An arginine on one strand of the target, the DUF306 domain-containing protein from Paracoccus, offered a nanobody two things to work with: a positive tip and a long, greasy stem. All structures and binding outcomes here were computed, and none was measured.

Target: MRKLILALTLGLAACGAESDETAQIAGEYTLIAVEGVEVSGQPTLRIAEDGAVSGQGPCNLFTGQNRAALPALDLGALATTRRACLQEGGEHAFFQALGAVREARREGDELVMTGPDVTIRWRAATQ

Starting nanobody: DVQLVESGGGLVQPGGSLRLSCAASESIVSRYFMAWYRQGPGEQRELVAVILSDGGTLYADSVKGRFTISRDNAKNMVYLLMSNLRPEDTAVYYCNRDPNGPWGQGTQVTVSS

This is the structural model for those sequences.
Amino acid sequence: MRKLILALTLGLAACGAESDETAQIAGEYTLIAVEGVEVSGQPTLRIAEDGAVSGQGPCNLFTGQNRAALPALDLGALATTRRACLQEGGEHAFFQALGAVREARREGDELVMTGPDVTIRWRAATQ
Amino acid sequence: DVQLVESGGGLVQPGGSLRLSCAASESIVSRYFMAWYRQGPGEQRELVAVILSDGGTLYADSVKGRFTISRDNAKNMVYLLMSNLRPEDTAVYYCNRDPNGPWGQGTQVTVSS
């Protein structure tokens, strides 16, 4: 018996498992927390089904491309605007955390991103 | 291999306008966000404008209200309409979807009297 990792228990539904999980993760989010890091403002994140990400950091806008398949994450380096910031607001740590996450999972109205020493929590935006 | 070709740059006076074009190979324009970046002399490349796959747009504060990003999915083209150009807009402009590259040659915009 296969585990329900692929959900092969029920025919063709297993073939769509990746797209179902991708649809659960794709969307718009606002930051709840980067664990252990003070982050100012209200950072936002958009995840497209093709793995593109964009949003507002504490100060600068950012974009990136997920180089793994959702729910796995590998964002690499992010591109940012170069706005001068009156205070950094945890932005360096915020971008560093985004580069370090390796998996996303949806937990109700939250999205949780985790890596070896990093956890980021987001709230899903209302449609 | 180059898969992104920027064009439309040139020398323009302050207050002038230019329209940049980005020809992409394949259908990446319709499937992904596309963005314009710029790099001034001795500076790091910076994000300028983004158009999302659903048509939403984002702009750096320095260009908001003056620049407009758009796309033509049928032609695999992305555009940047630049109005009220200022000397500080002088840079090589690049289009891309992936900030890790690869990058095209870019197109030079020079705003000078």

That arginine was R46, numbering sequentially along each chain, and it formed a salt bridge with D54 in the nanobody's CDR2. The framework lay across the target's L61 to T63 and T80 to R83, while CDR3 reached its Q65, R67 and A77. Each candidate edited the nanobody and was compared with the parent, the best design so far.

The first candidate, D54→N with P99→V, was predicted to impair binding. It removed the charge facing the target's R46 and the CDR3 proline resting against its G64 and A79. No reliable pose emerged to show which mattered.

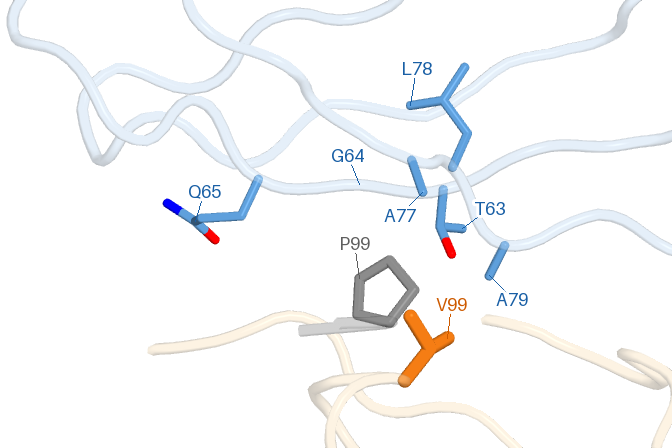
P99→V near the target's G64 and A79, with the old side chain gray, the new one orange and target residues blue. Each close-up shows one of several predicted models, with close polar atoms joined by dashes; the description keeps to bonds found in a majority of the models.

R97→L with D98→T, both in CDR3, was expected to be a weaker binder. R97 had hydrogen-bonded to the target's Q65, and D98 had paired with its R67. Leucine and threonine could not recreate that chemistry, a plausible cause, though the placement was uncertain.

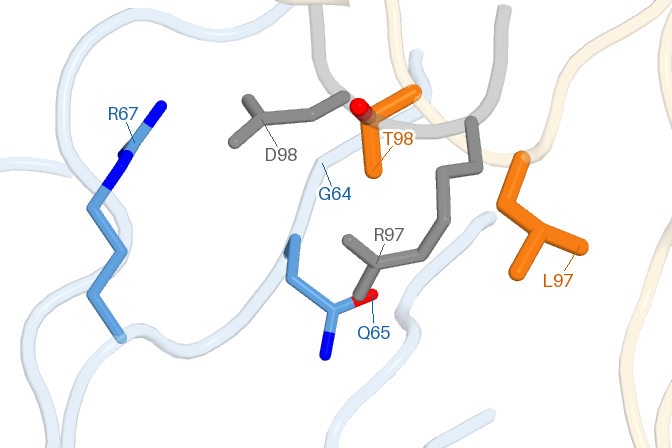
R97→L and D98→T beside the target's Q65 and R67.

L52→H with P99→V left predicted binding about unchanged, so the parent stayed. In CDR2, leucine had leaned on the target's R46, whereas histidine only grazed R46 and S54. Valine settled against the target's A77, L78 and A79, suggesting that this nonpolar patch could accept another compact side chain.

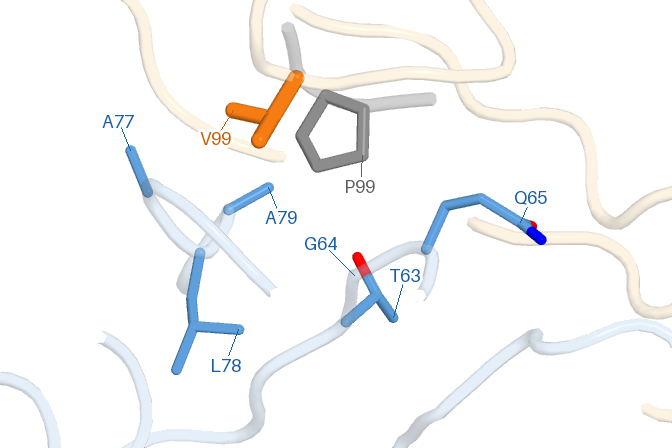
P99→V beside the target's A77, L78 and A79.

Y32→F with N100→Y was inferior by the score. CDR1's Y32 had touched the target's D50, while N100 had met its R67 and hydrogen-bonded to the backbone of A77. Losing a hydroxyl or swapping an amide for a ring could have hurt, but no dependable pose distinguished them.

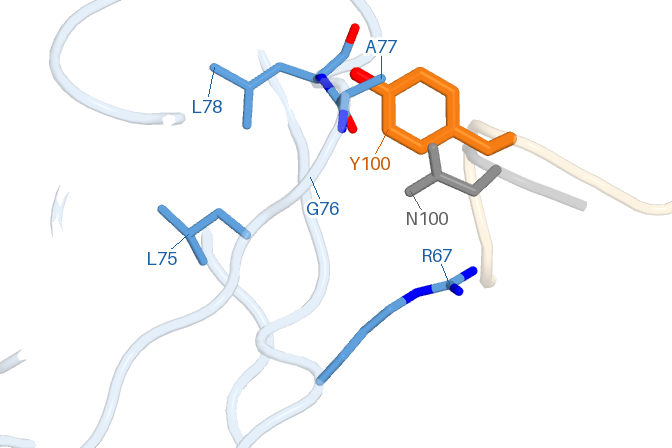
N100→Y laid onto the earlier pose, near the target's R67 and A77.

D98→I with P99→K brought a predicted loss. The complex was poorly defined, but isoleucine could not pair with the target's R67, and lysine put a charge where proline had met its nonpolar G64 and A79.

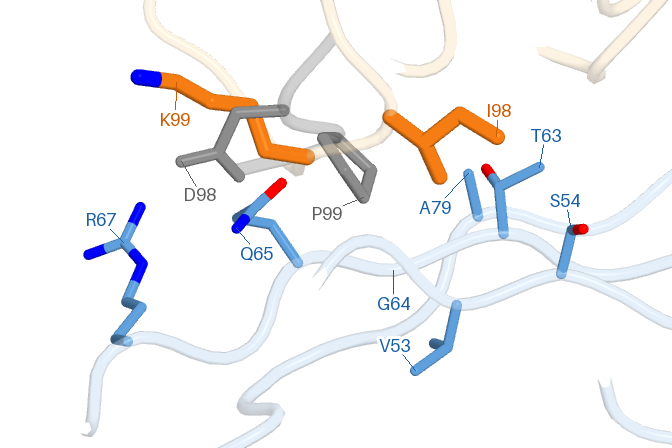
D98→I and P99→K laid onto the earlier pose, near the target's G64, R67 and A79.

Y32→S with L52→E was predicted to improve binding and became the parent. Serine only brushed the target's D50, A52 and Q65. Glutamate kept leucine's contact with the target's R46 and added a hydrogen bond to its S54, while the nanobody's N100 slipped off R67. The new bond may have helped, but neither edit was tested alone.

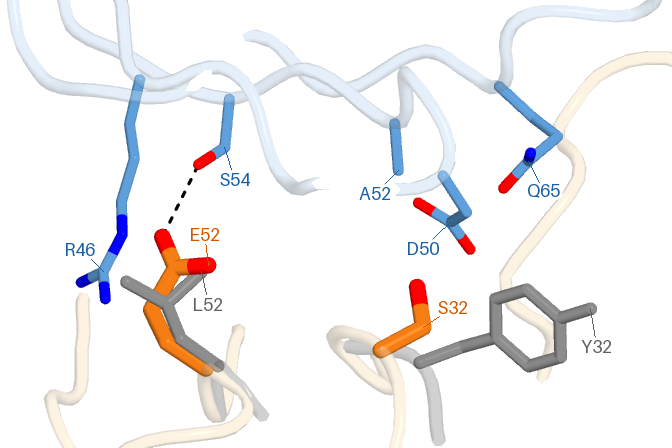
Y32→S and L52→E near the target's R46, D50 and S54.

G101→Q, in CDR3, was expected to weaken binding. Glycine had only skimmed the target's R67, and the variant had no trustworthy pose. Perhaps the loop needed glycine's backbone freedom.

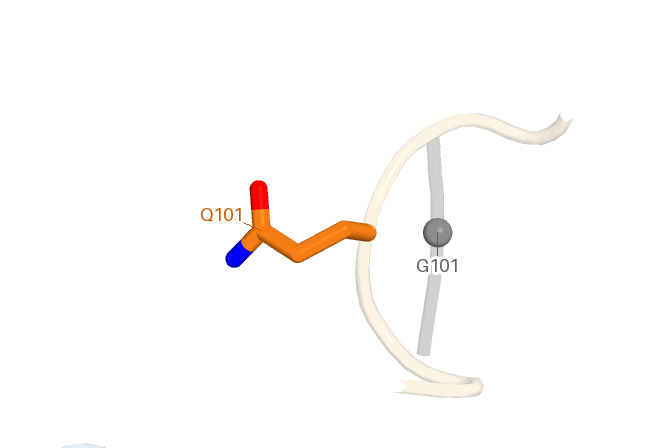
G101→Q, with no target residue close enough to be drawn.

F33→V, in CDR1, produced a predicted gain and was carried forward. Phenylalanine had touched the target's A52 and T63, and valine kept only A52. In the framework, Q44 gained a hydrogen bond to the target's R82 as Y37 lost one to T63. The contacts did not clearly explain the gain, though a smaller side chain may have fitted these strands more easily.

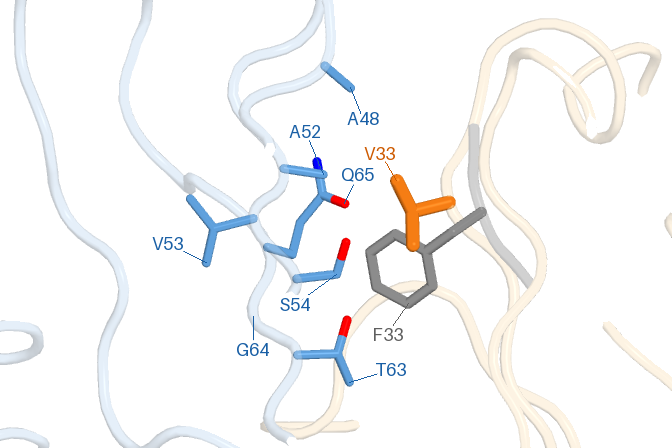
F33→V beside the target's A52 and T63.

D54→R with N100→I was expected to be a much weaker binder. Arginine put a like charge near the target's R46 and found no lasting contact. Isoleucine touched the target's R67 but gave up hydrogen bonds to the backbone of L75 and A77. The nanobody's E52 took over the R46 salt bridge and its L58 reached the target's L61, apparently without making up the difference.

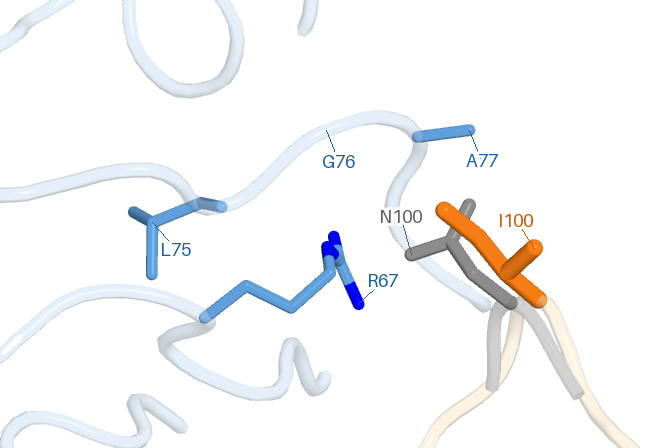
N100→I near the target's R67, L75 and A77.

S53→T with D98→G gave a large predicted loss. CDR2's S53 had scarcely reached the target's A48, whereas D98 had touched its Q65 and paired with R67. That made the missing aspartate the likelier culprit, though the pose was unresolved.

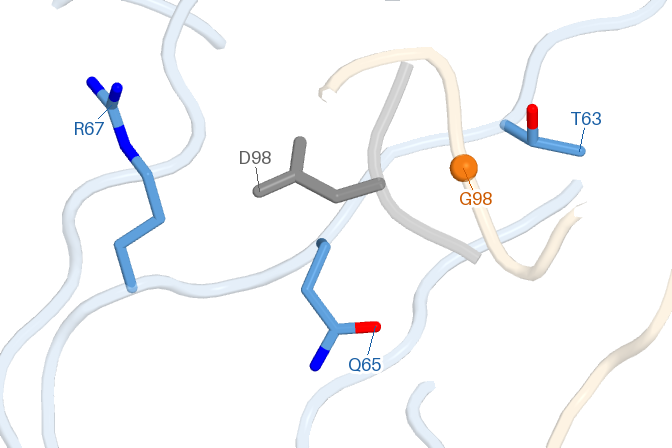
D98→G beside the target's Q65 and R67.

D54→T alone was predicted to impair binding. Threonine held no stable contact, and the nanobody's E52 again inherited the salt bridge to the target's R46. A short, branched side chain seemed poorly suited to reaching that arginine.

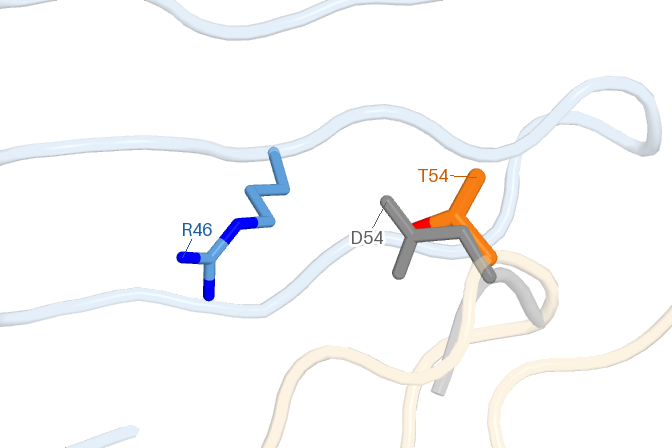
D54→T near the target's R46.

D98→G with G101→R was far inferior by the score. Both positions had engaged the target's R67, D98 by charge and G101 through its backbone. Removing an acid and adding an arginine could have turned attraction into repulsion, but no credible pose confirmed it.

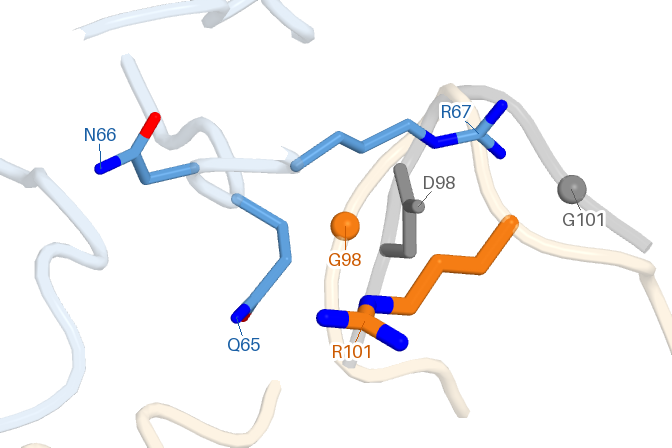
D98→G and G101→R laid onto the earlier pose, near the target's Q65 and R67.

V33→W with P99→S was predicted to impair binding sharply. Tryptophan added bulk facing the target's A52, and serine removed the rigid ring beside its G64 and A79. With the arrangement uncertain, crowding and a loosened loop were both possible.

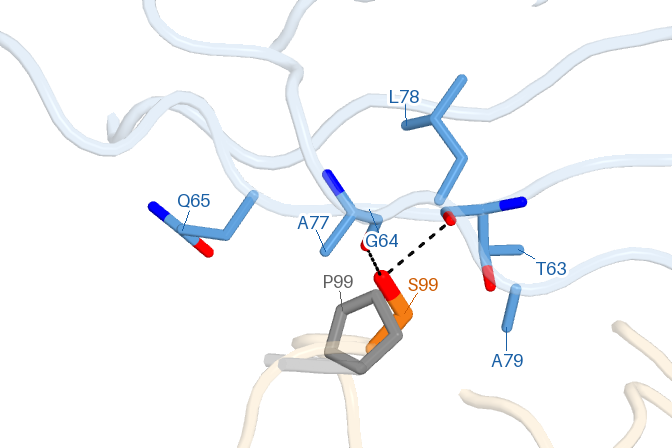
P99→S near the target's G64 and A79.

For E52→Y with P99→F, the predicted loss was large. The edits replaced the glutamate bonded to the target's S54 and the proline against its G64 and A79. Two aromatic rings may have been too bulky, although the candidate could not be placed reliably.

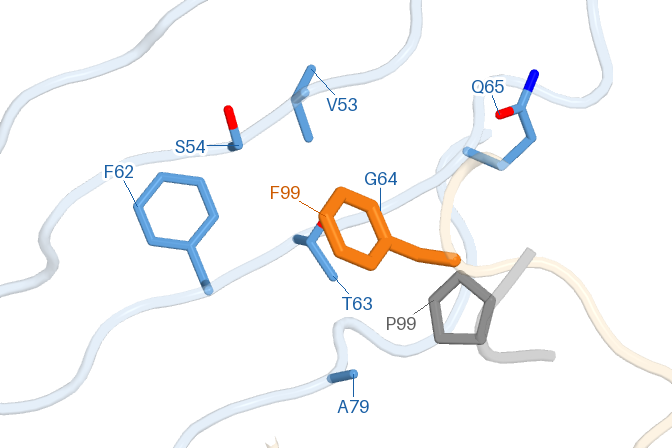
P99→F laid onto the earlier pose, near the target's G64 and A79.

R97→Q was expected to be a weaker binder. Arginine had lain against the target's Q65, which the shorter glutamine hardly reached. Length therefore seemed useful here.

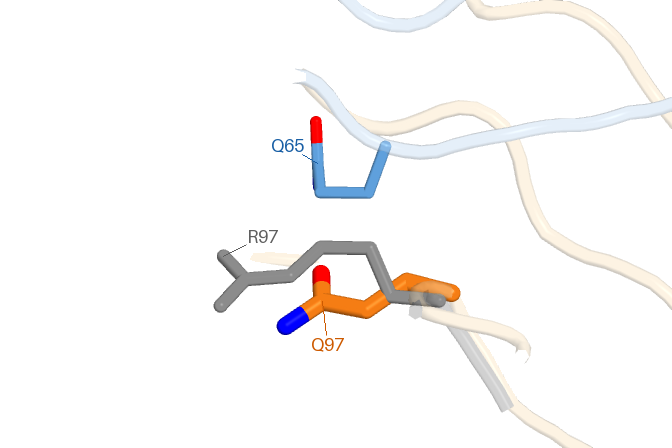
R97→Q beside the target's Q65.

V33→Q with D54→N brought a large predicted gain and became the parent. Glutamine kept valine's contact with the target's A52 and added hydrogen bonds to its S54, T63 and the backbone of V53. An amide can both donate and accept such bonds, which suits these hydroxyl-bearing strands. N54 lay against the target's R46 without a salt bridge, while the nanobody's S53 and R97 gained hydrogen bonds to R46 and Q65, respectively. Glutamine looked like the main contributor, though it was never tested alone.

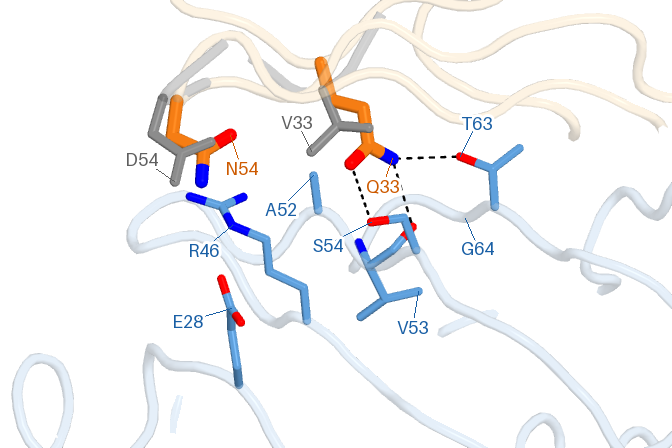
V33→Q and D54→N among the target's R46, V53, S54 and T63.

E52→L with N54→D made little predicted difference and was not kept. Leucine still touched the target's R46 but could not bond to its S54, and aspartate only grazed R46. Since both starting residues had returned at no clear cost, the result pointed to Q33 as the source of the preceding gain.

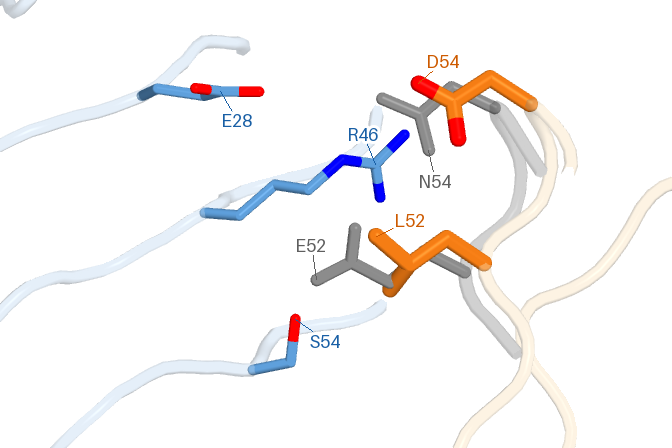
E52→L and N54→D near the target's R46 and S54.

V50→Q, in CDR2, was inferior by the score. It turned a faint contact with the target's T63 into a hydrogen bond, while E52 paired with the target's R46 and N100 reached its G76. However, the nanobody's Q33 and S53 lost their bonds to the target's S54 and R46, and L47 left its F62. The added amide seemed to disturb more than it supplied.

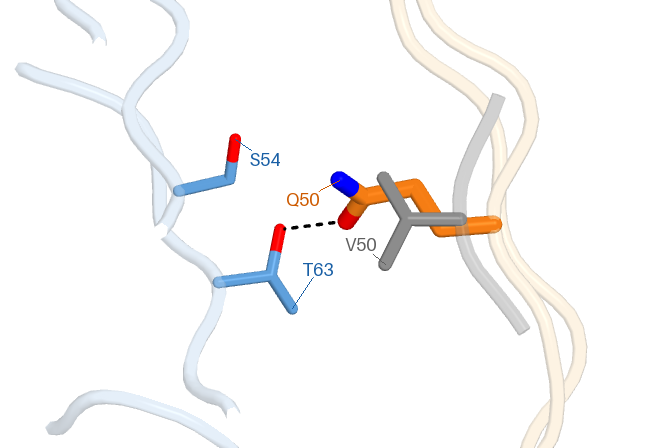
V50→Q beside the target's S54 and T63.

The best design overall carried Y32→S, F33→Q, L52→E and D54→N. It had a confidently modelled interface and was expected to be a much stronger binder than the start.

Final nanobody: DVQLVESGGGLVQPGGSLRLSCAASESIVSRSQMAWYRQGPGEQRELVAVIESNGGTLYADSVKGRFTISRDNAKNMVYLLMSNLRPEDTAVYYCNRDPNGPWGQGTQVTVSS

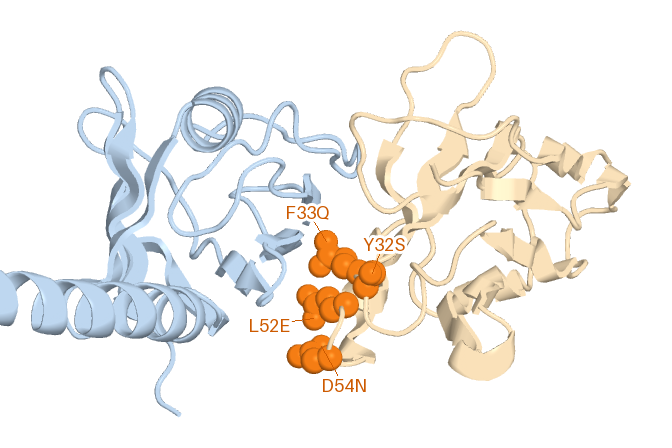
The whole final complex, with the target pale blue, the nanobody pale orange and side chains that differ from the start as orange spheres.

Against this target, the predictions favored glutamine at nanobody position 33, bonding to the target's V53 backbone, S54 and T63. Around the target's R46, they accepted glutamate with asparagine, or leucine with aspartate, at positions 52 and 54, so a salt bridge appeared optional. In CDR3, they favored a long R97 and an acidic D98 near the target's Q65 and R67, a compact nonpolar residue at 99 against its A79, N100 bonding to its A77 backbone, and glycine at 101.

The unedited framework carried the rest of the modelled interface. The nanobody's Y37 and L47 covered the target's T63 and nearby residues, its Q44 and E46 met the target's R82, and its D61 paired with the target's R83.

The predictions disfavored threonine at nanobody position 54 and glutamine at 50, 97 or 101. On the weaker evidence of paired edits, they also argued against removing D98, placing arginine near the target's arginines, and putting large aromatic rings at 33, 52, 99 or 100.